Side-chain changes in an antibody Fv directed at ribosomal protein uL24

A loop glutamate, set among strands bearing aliphatic side chains, threonines and lysines, marked the site studied on large ribosomal subunit protein uL24 of Sulfurimonas denitrificans.

Target sequence: MAKFKFKKGDTVEIIAGDDRGTKATVLAVLPKKNKVIVEGCKIVKKAIKPTEENTKGGHLNKEMPIDVSNVRKVEA

Starting Fv: VH: QVQLVQSGAEVKKPGASVKVSCKASGYTFLGRLMHWVRQAPGQGLEWMGRINPHSGKAKYAPRLQDRVTMTRDTSTSTVYMELSSLRSEDTAVYYCARSSFKSPAYWGQGTTVTVSS VL: DVVMTQSPLSLPVTLGQPASISCKSSQSLLTDYGLTRLNWFQQRPGQSPRRLIYEASNRDSGVPDRFSGSGSGTDFTLKISRVEAEDVGVYYCMQSFQLPYTFGQGTRLEIK

The predicted pose of the binder on its target:
Amino acid sequence: MAKFKFKKGDTVEIIAGDDRGTKATVLAVLPKKNKVIVEGCKIVKKAIKPTEENTKGGHLNKEMPIDVSNVRKVEA
Amino acid sequence: QVQLVQSGAEVKKPGASVKVSCKASGYTFLGRLMHWVRQAPGQGLEWMGRINPHSGKAKYAPRLQDRVTMTRDTSTSTVYMELSSLRSEDTAVYYCARSSFKSPAYWGQGTTVTVSS
Amino acid sequence: DVVMTQSPLSLPVTLGQPASISCKSSQSLLTDYGLTRLNWFQQRPGQSPRRLIYEASNRDSGVPDRFSGSGSGTDFTLKISRVEAEDVGVYYCMQSFQLPYTFGQGTRLEIK
Repeated sequence: MAKFKFKKGDTVEIIAGDDRGTKATVLAVLPKKNKVIVEGCKIVKKAIKPTEENTKGGHLNKEMPIDVSNVRKVEA
Repeated sequence: QVQLVQSGAEVKKPGASVKVSCKASGYTFLGRLMHWVRQAPGQGLEWMGRINPHSGKAKYAPRLQDRVTMTRDTSTSTVYMELSSLRSEDTAVYYCARSSFKSPAYWGQGTTVTVSS
Repeated sequence: DVVMTQSPLSLPVTLGQPASISCKSSQSLLTDYGLTRLNWFQQRPGQSPRRLIYEASNRDSGVPDRFSGSGSGTDFTLKISRVEAEDVGVYYCMQSFQLPYTFGQGTRLEIK
């Protein structure tokens, strides 16, 4: 089985897209999808529907998976 | 070892601004987000926002968004939090904290800001 | 905003006995990649907060193994298996699932 080159806690640099040049920490790895979750990067803003407990609704801001081809490992 | 050393205590009048600094050492400054958290006397903790030291971009708590600005100086490994239009309820200890796994893991010593008329 | 509710707010304990602190969130803290964004902090008298637990159950380095976190979804517990004098302080839960991040109101642990 091939070894996945990133692990949770690694410091990486984003090398493509809107976050290009950003250095940040791997929050999670998704080896089967060949992706990583990087803290503060590829943030999407998603509207949350109002509920009985949260009558105002709001926005969900979360990191989306990034393909490993768009990141590189850097010194911690 | 991770160290976060904050600027000293401040006394301010209502309507003024305060800028608190947080100098980081013992890790790669650009590789980790920095949180700001405050604590009013006898009260709990309030997350104020976080800054990405590489890009300089910050996310703020909506309650403070119009009055808070977070910046950094990469040459000195220092982050700053500026709070304007101070009110008495802004009296608090202000903490910087380096992120690890999406939460404030390593905390500075705190900076007391007192707002009194 | 996600509301974090702790109980009890005051927790007197006898040295050597277990302690348990509850934290409930107004919505699930489970990410779609299987990690729960619930954190526990300890603040000793006169000191800065210290993180004890991240991702609901992971102890930070240097945190004694008498501290353990558990729970999922919206219901979380911090346990101290045998309380020591140095455990006096206020304990906070915090969600880092969505902005703005929010803390519980705190639980004051005291030795009786």

All structures were modelled, and each change's effect on binding was computed rather than measured. Binder residues carry the label VH or VL, and unlabelled residues belong to the target. Numbering is sequential along each chain, without an antibody scheme.

At the start, that glutamate, Glu39, lay against VH Leu33 and formed a hydrogen bond with VH Ser99. Salt bridges joined VH Lys102 to Glu63, VL Glu55 to Lys8, and VL Asp32 to Lys62, while VL Tyr33 covered Ala28 and Ile37. Each mutant was made from, and compared with, the best design so far, called the working design.

1. VH Asn52Met replaced a CDR-H2 amide that only grazed Thr22. The change was predicted to be highly favorable for binding and was kept. The methionine packed against Thr22 and Gly40, suggesting that a longer, nonpolar side chain filled space the asparagine had left open. Elsewhere, VH Lys57 gained a hydrogen bond to the Asp18 backbone and VL Tyr33 reached Leu30, while hydrogen bonding to Thr25 and the Lys62 salt bridge were lost.

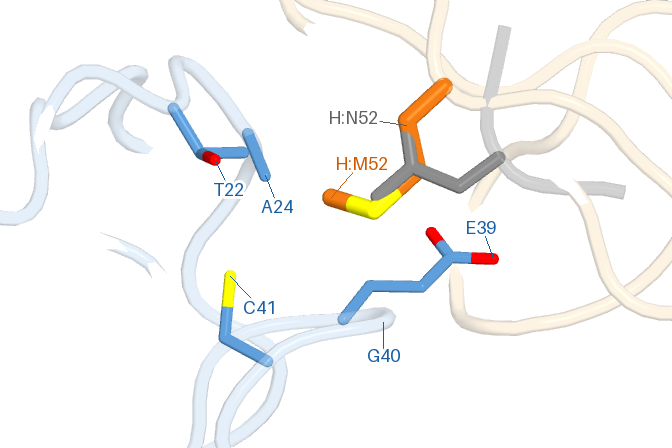
VH Asn52Met beside Thr22, Glu39 and Gly40, with the old side chain gray, the new one orange and target residues blue. Throughout, dashed lines are the polar contacts of just the one model drawn; the description keeps to bonds found in a majority of the models.

2. VH Leu30Thr, Gly31Asn and Arg32His altered CDR-H1 together. The leucine had brushed Lys23, the glycine had lain loosely by Thr11 and Lys23 through Thr25, and the arginine had rested on Thr25. This mutant was expected to bind more avidly than the working design, and replaced it. The asparagine packed against Thr11, whereas the threonine and histidine made only glancing contact. Placing a side chain against Thr11 may have helped, although no change was isolated.

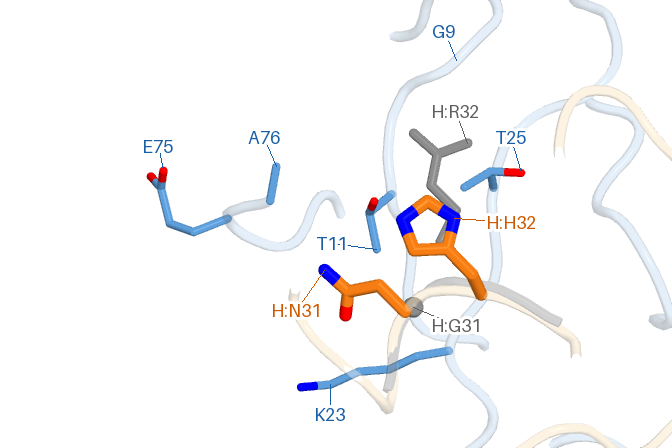
VH Gly31Asn and Arg32His near Thr11, Lys23, Thr25 and Glu75.

3. VH His54Ser was paired with VL Arg37Tyr. The CDR-H2 histidine had touched Lys23 and hydrogen-bonded to the Gly21 backbone, and the CDR-L1 arginine had scarcely reached Leu27. The computed outcome was a gain in binding, and both changes were carried forward. The serine settled against Thr22 and Lys23 and bonded to the Lys23 backbone, while the tyrosine stayed peripheral. A small hydroxyl side chain probably fitted this strand more closely than a ring, though the tyrosine may also have contributed.

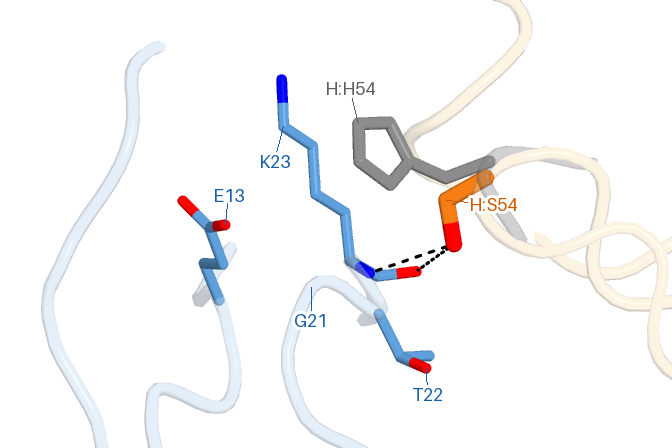
VH His54Ser with Gly21, Thr22 and Lys23.

4. VH Lys57Ile and VL Tyr101Phe each removed a polar group. The CDR-H2 lysine had bonded to the Asp18 backbone, and the CDR-L3 tyrosine had skimmed Glu63. In the model, the pair tended to leave binding alone, and it was not kept. Neither new side chain held a steady target contact, so the original interactions apparently added little.

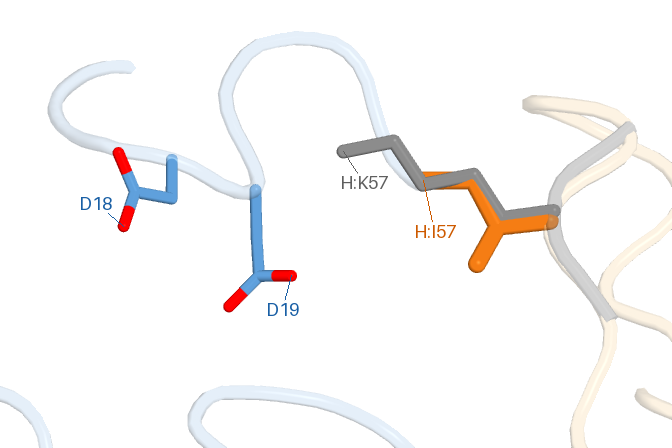
VH Lys57Ile near Asp18 and Asp19.

5. VH Phe101Trp enlarged a CDR-H3 ring that lay against Lys8. With tryptophan in place, the Fv was predicted to bind about as well, and phenylalanine stayed. The indole covered Gly9 as well as Lys8, and VH Arg50 gained a hydrogen bond to the Gly40 backbone. The smaller ring may already have supplied the useful packing.

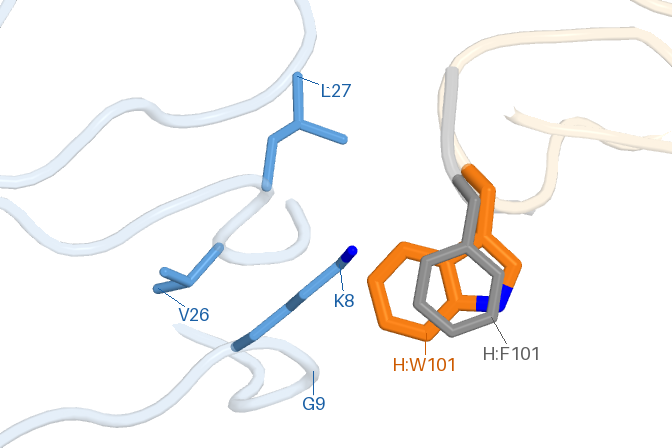
VH Phe101Trp beside Lys8, Gly9 and Leu27.

6. VH Arg50Asn and Ser55Thr changed CDR-H2 residues at the fringe of contact, the arginine by Gly40 and Ile43 and the serine by Thr22. Together they were computed to be neutral for binding and were set aside. The threonine packed against Thr22, but the asparagine found no lasting partner, and VL Gln98 lost its hydrogen bond to the Asn61 backbone. These effects may have cancelled, or each may have been negligible.

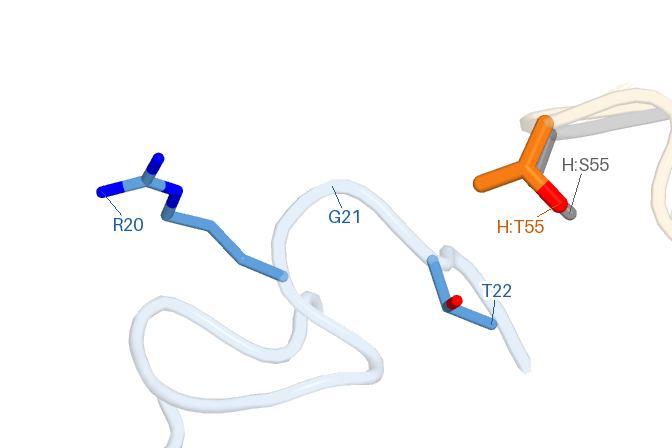
VH Ser55Thr with Arg20, Gly21 and Thr22.

7. VH Ser55Ala, Ser99Ala and Ser103His replaced three serines. The first had grazed Thr22; in CDR-H3, the second had hydrogen-bonded to Glu39 and the third had lightly touched it. The mutant was expected to bind less avidly than the working design and was dropped. VH Ala55 packed against Thr22 and VH Phe101 extended to Gly9 and Thr25, but VH Ala99 could not bond to Glu39, and the histidine remained marginal. Depriving the carboxylate of a hydroxyl partner was a likely cost, although that change was not tested alone.

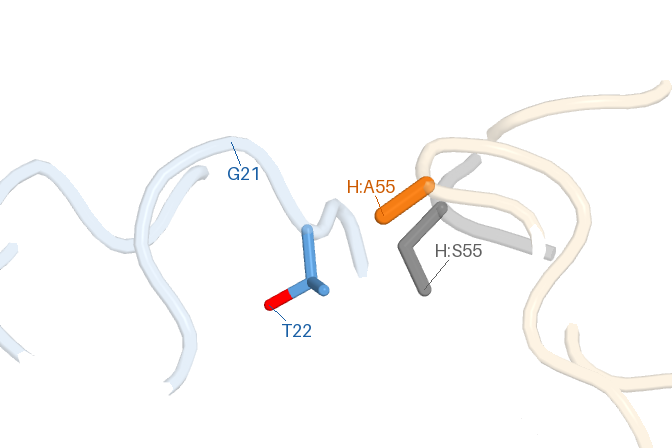
VH Ser55Ala beside Gly21 and Thr22.

8. VH Asn31Thr was combined with the reversion VH Ser54His. The asparagine had contacted Thr11 and bonded to the Glu75 backbone, while the serine had touched Thr22 and bonded to the Lys23 backbone. The predicted outcome was a loss of binding, so neither was kept. The threonine preserved only the Thr11 packing, the histidine bonded to Gly21 again, and VL Gln98 lost its bond to Asn61. This was consistent with a preference for serine at VH position 54, without excluding a cost from the threonine.

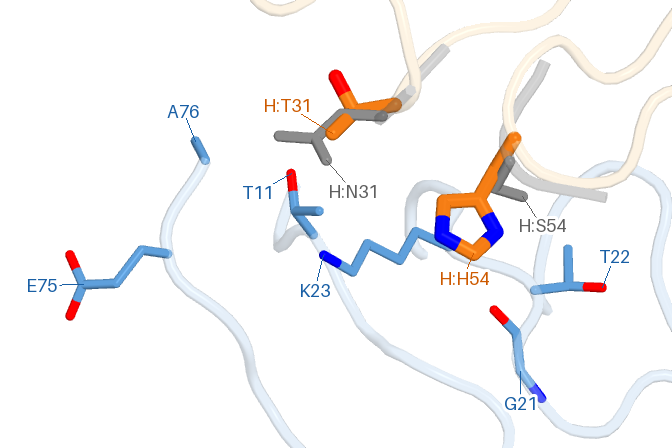
VH Asn31Thr and Ser54His among Thr11, Gly21, Lys23 and Glu75.

9. VL Tyr101Phe, now alone, took the hydroxyl from a ring that scarcely met Glu63. It tended to leave modelled binding unchanged and was not adopted. The phenylalanine had no steady contact, though VH Arg50 gained a bond to the Gly40 backbone. As in the fourth mutant, the hydroxyl seemed dispensable.

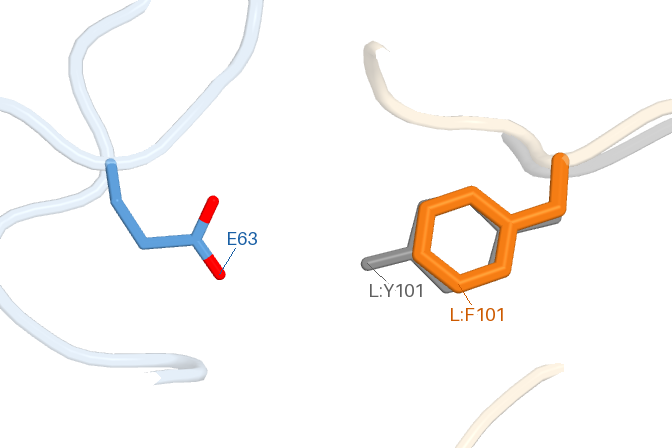
VL Tyr101Phe near Glu63.

10. VH Asn31Arg and Lys102Phe added a charge in CDR-H1 and removed one in CDR-H3. The asparagine had engaged Thr11 and Glu75, and the lysine had lain along Leu27 and formed a salt bridge with Glu63. With both in place, the Fv was predicted to bind far worse, and the working design stood. The mutant could not be placed reliably on the target, so its contacts offered no explanation. Phenylalanine cannot pair with a carboxylate as lysine does, which suggested one cause, but the bulky arginine might also have interfered.

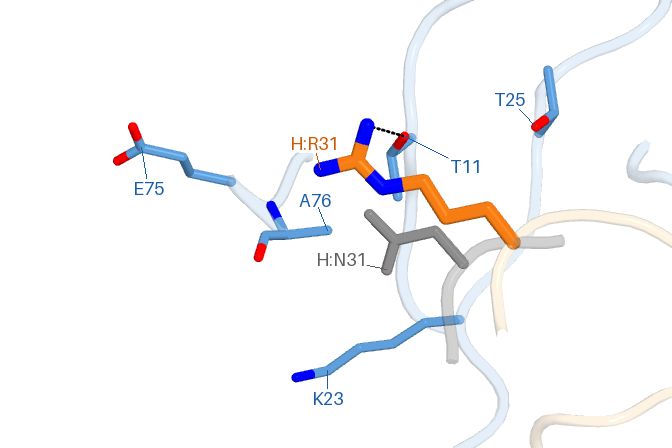
VH Asn31Arg with Thr11, Thr25 and Glu75.

11. VH His32Tyr exchanged a CDR-H1 ring that only brushed Thr25. The change was computed to be neutral for binding, and histidine was retained. The tyrosine packed against Thr25, as the starting arginine had, implying that closer contact there brought little net benefit.

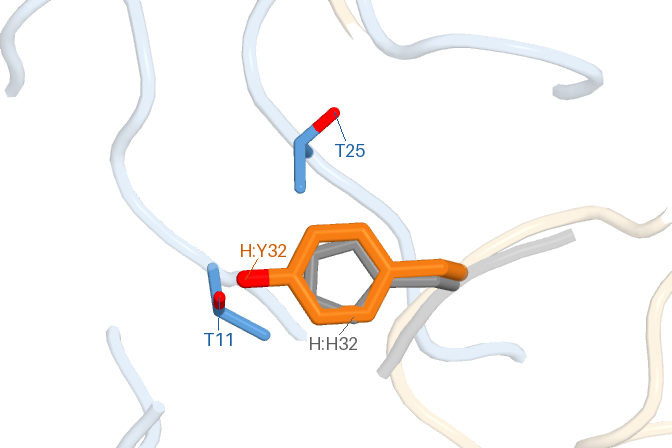
VH His32Tyr beside Thr11 and Thr25.

12. VH Lys57Ile, by itself, removed the amine that bonded to the Asp18 backbone. The mutant was expected to bind much as the working design did and was not pursued. The isoleucine made no persistent contact. A hydrogen bond from a flexible lysine, competing with water, was probably worth little.

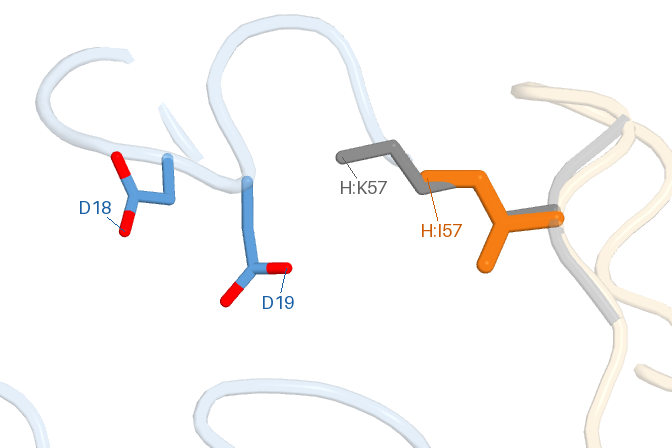
VH Lys57Ile with the loop residues Asp18 and Asp19.

13. VL Phe97Ser removed a CDR-L3 ring that rested on Leu60 and Lys62. The predicted outcome was no real change in binding, and phenylalanine remained. The serine hardly reached Lys62, and VL Gln98 no longer packed against Asn61. The contacts did not explain this tolerance.

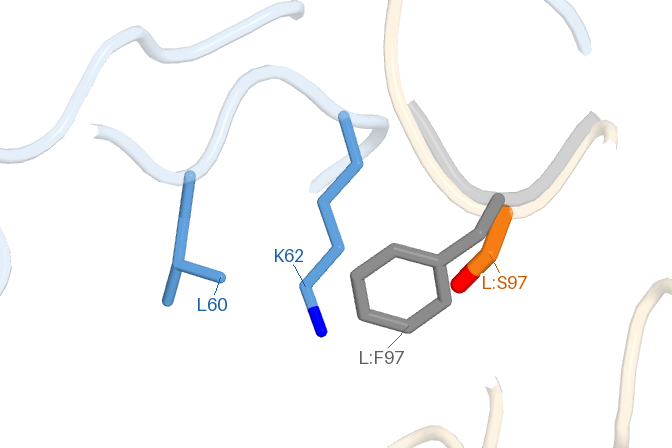
VL Phe97Ser beside Leu60 and Lys62.

14. VH Asn31Glu put an acid in place of the amide that met Thr11 and the Glu75 backbone. The change tended to preserve computed binding and was not carried forward. The glutamate kept the Thr11 packing without the hydrogen bond, suggesting that the bond was not needed.

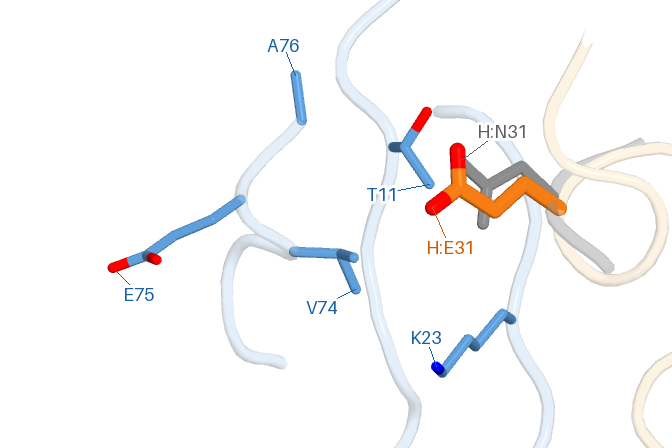
VH Asn31Glu near Thr11, Lys23 and Glu75.

15. VH Asn31Pro and VL Phe97Leu replaced the same amide, at Thr11 and Glu75, and the ring on Leu60 and Lys62. With these in place, the Fv was predicted to bind about the same, and the working design was unchanged. The proline packed against Thr11, Lys23 and Ala24, and the leucine against Lys62 alone. VH Met52 traded Gly40 for Ala24, and VL Gln98 lost its packing on Leu60. Both altered positions appeared to accept quite different shapes.

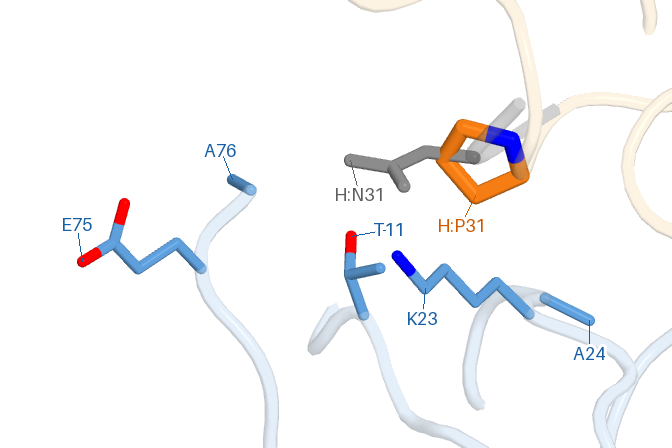
VH Asn31Pro with Thr11, Lys23 and Ala24.

The best design overall was the third mutant, carrying VH Leu30Thr, Gly31Asn, Arg32His, Asn52Met and His54Ser together with VL Arg37Tyr. It was predicted to bind far better than the starting Fv, and its interface was modelled with confidence.

Final Fv: VH: QVQLVQSGAEVKKPGASVKVSCKASGYTFTNHLMHWVRQAPGQGLEWMGRIMPSSGKAKYAPRLQDRVTMTRDTSTSTVYMELSSLRSEDTAVYYCARSSFKSPAYWGQGTTVTVSS VL: DVVMTQSPLSLPVTLGQPASISCKSSQSLLTDYGLTYLNWFQQRPGQSPRRLIYEASNRDSGVPDRFSGSGSGTDFTLKISRVEAEDVGVYYCMQSFQLPYTFGQGTRLEIK

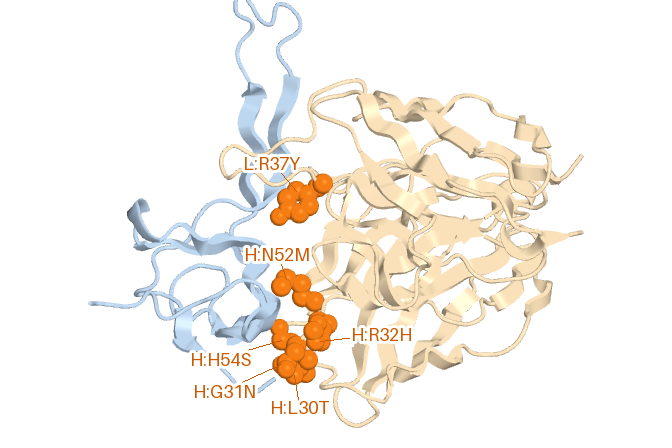
The final complex, with the target pale blue, the binder pale orange and side chains that differ from the start as orange spheres.

For this target, the predictions most clearly favored methionine over asparagine at VH position 52, a long nonpolar side chain against Thr22 and Gly40. On the evidence of combined changes, they also favored a small hydrogen-bonding residue at VH 54 for the Lys23 backbone, a hydroxyl at VH 99 for Glu39, and a lysine at VH 102 spanning Leu27 and Glu63. VH 31 seemed to want contact with Thr11, which asparagine, glutamate and proline all supplied. VL Tyr33 on the aliphatic patch, VL Glu55 at Lys8, and VL Gln98 and Leu99 along the strand around Asn61 also contributed contacts but were never varied.

The predictions were largely indifferent to the substitutions made at VH 57, VL 97 and VL 101, and to larger rings at VH 32 and VH 101. They disfavored combinations that restored histidine at VH 54 or took away the polar partner of Glu39 or Glu63.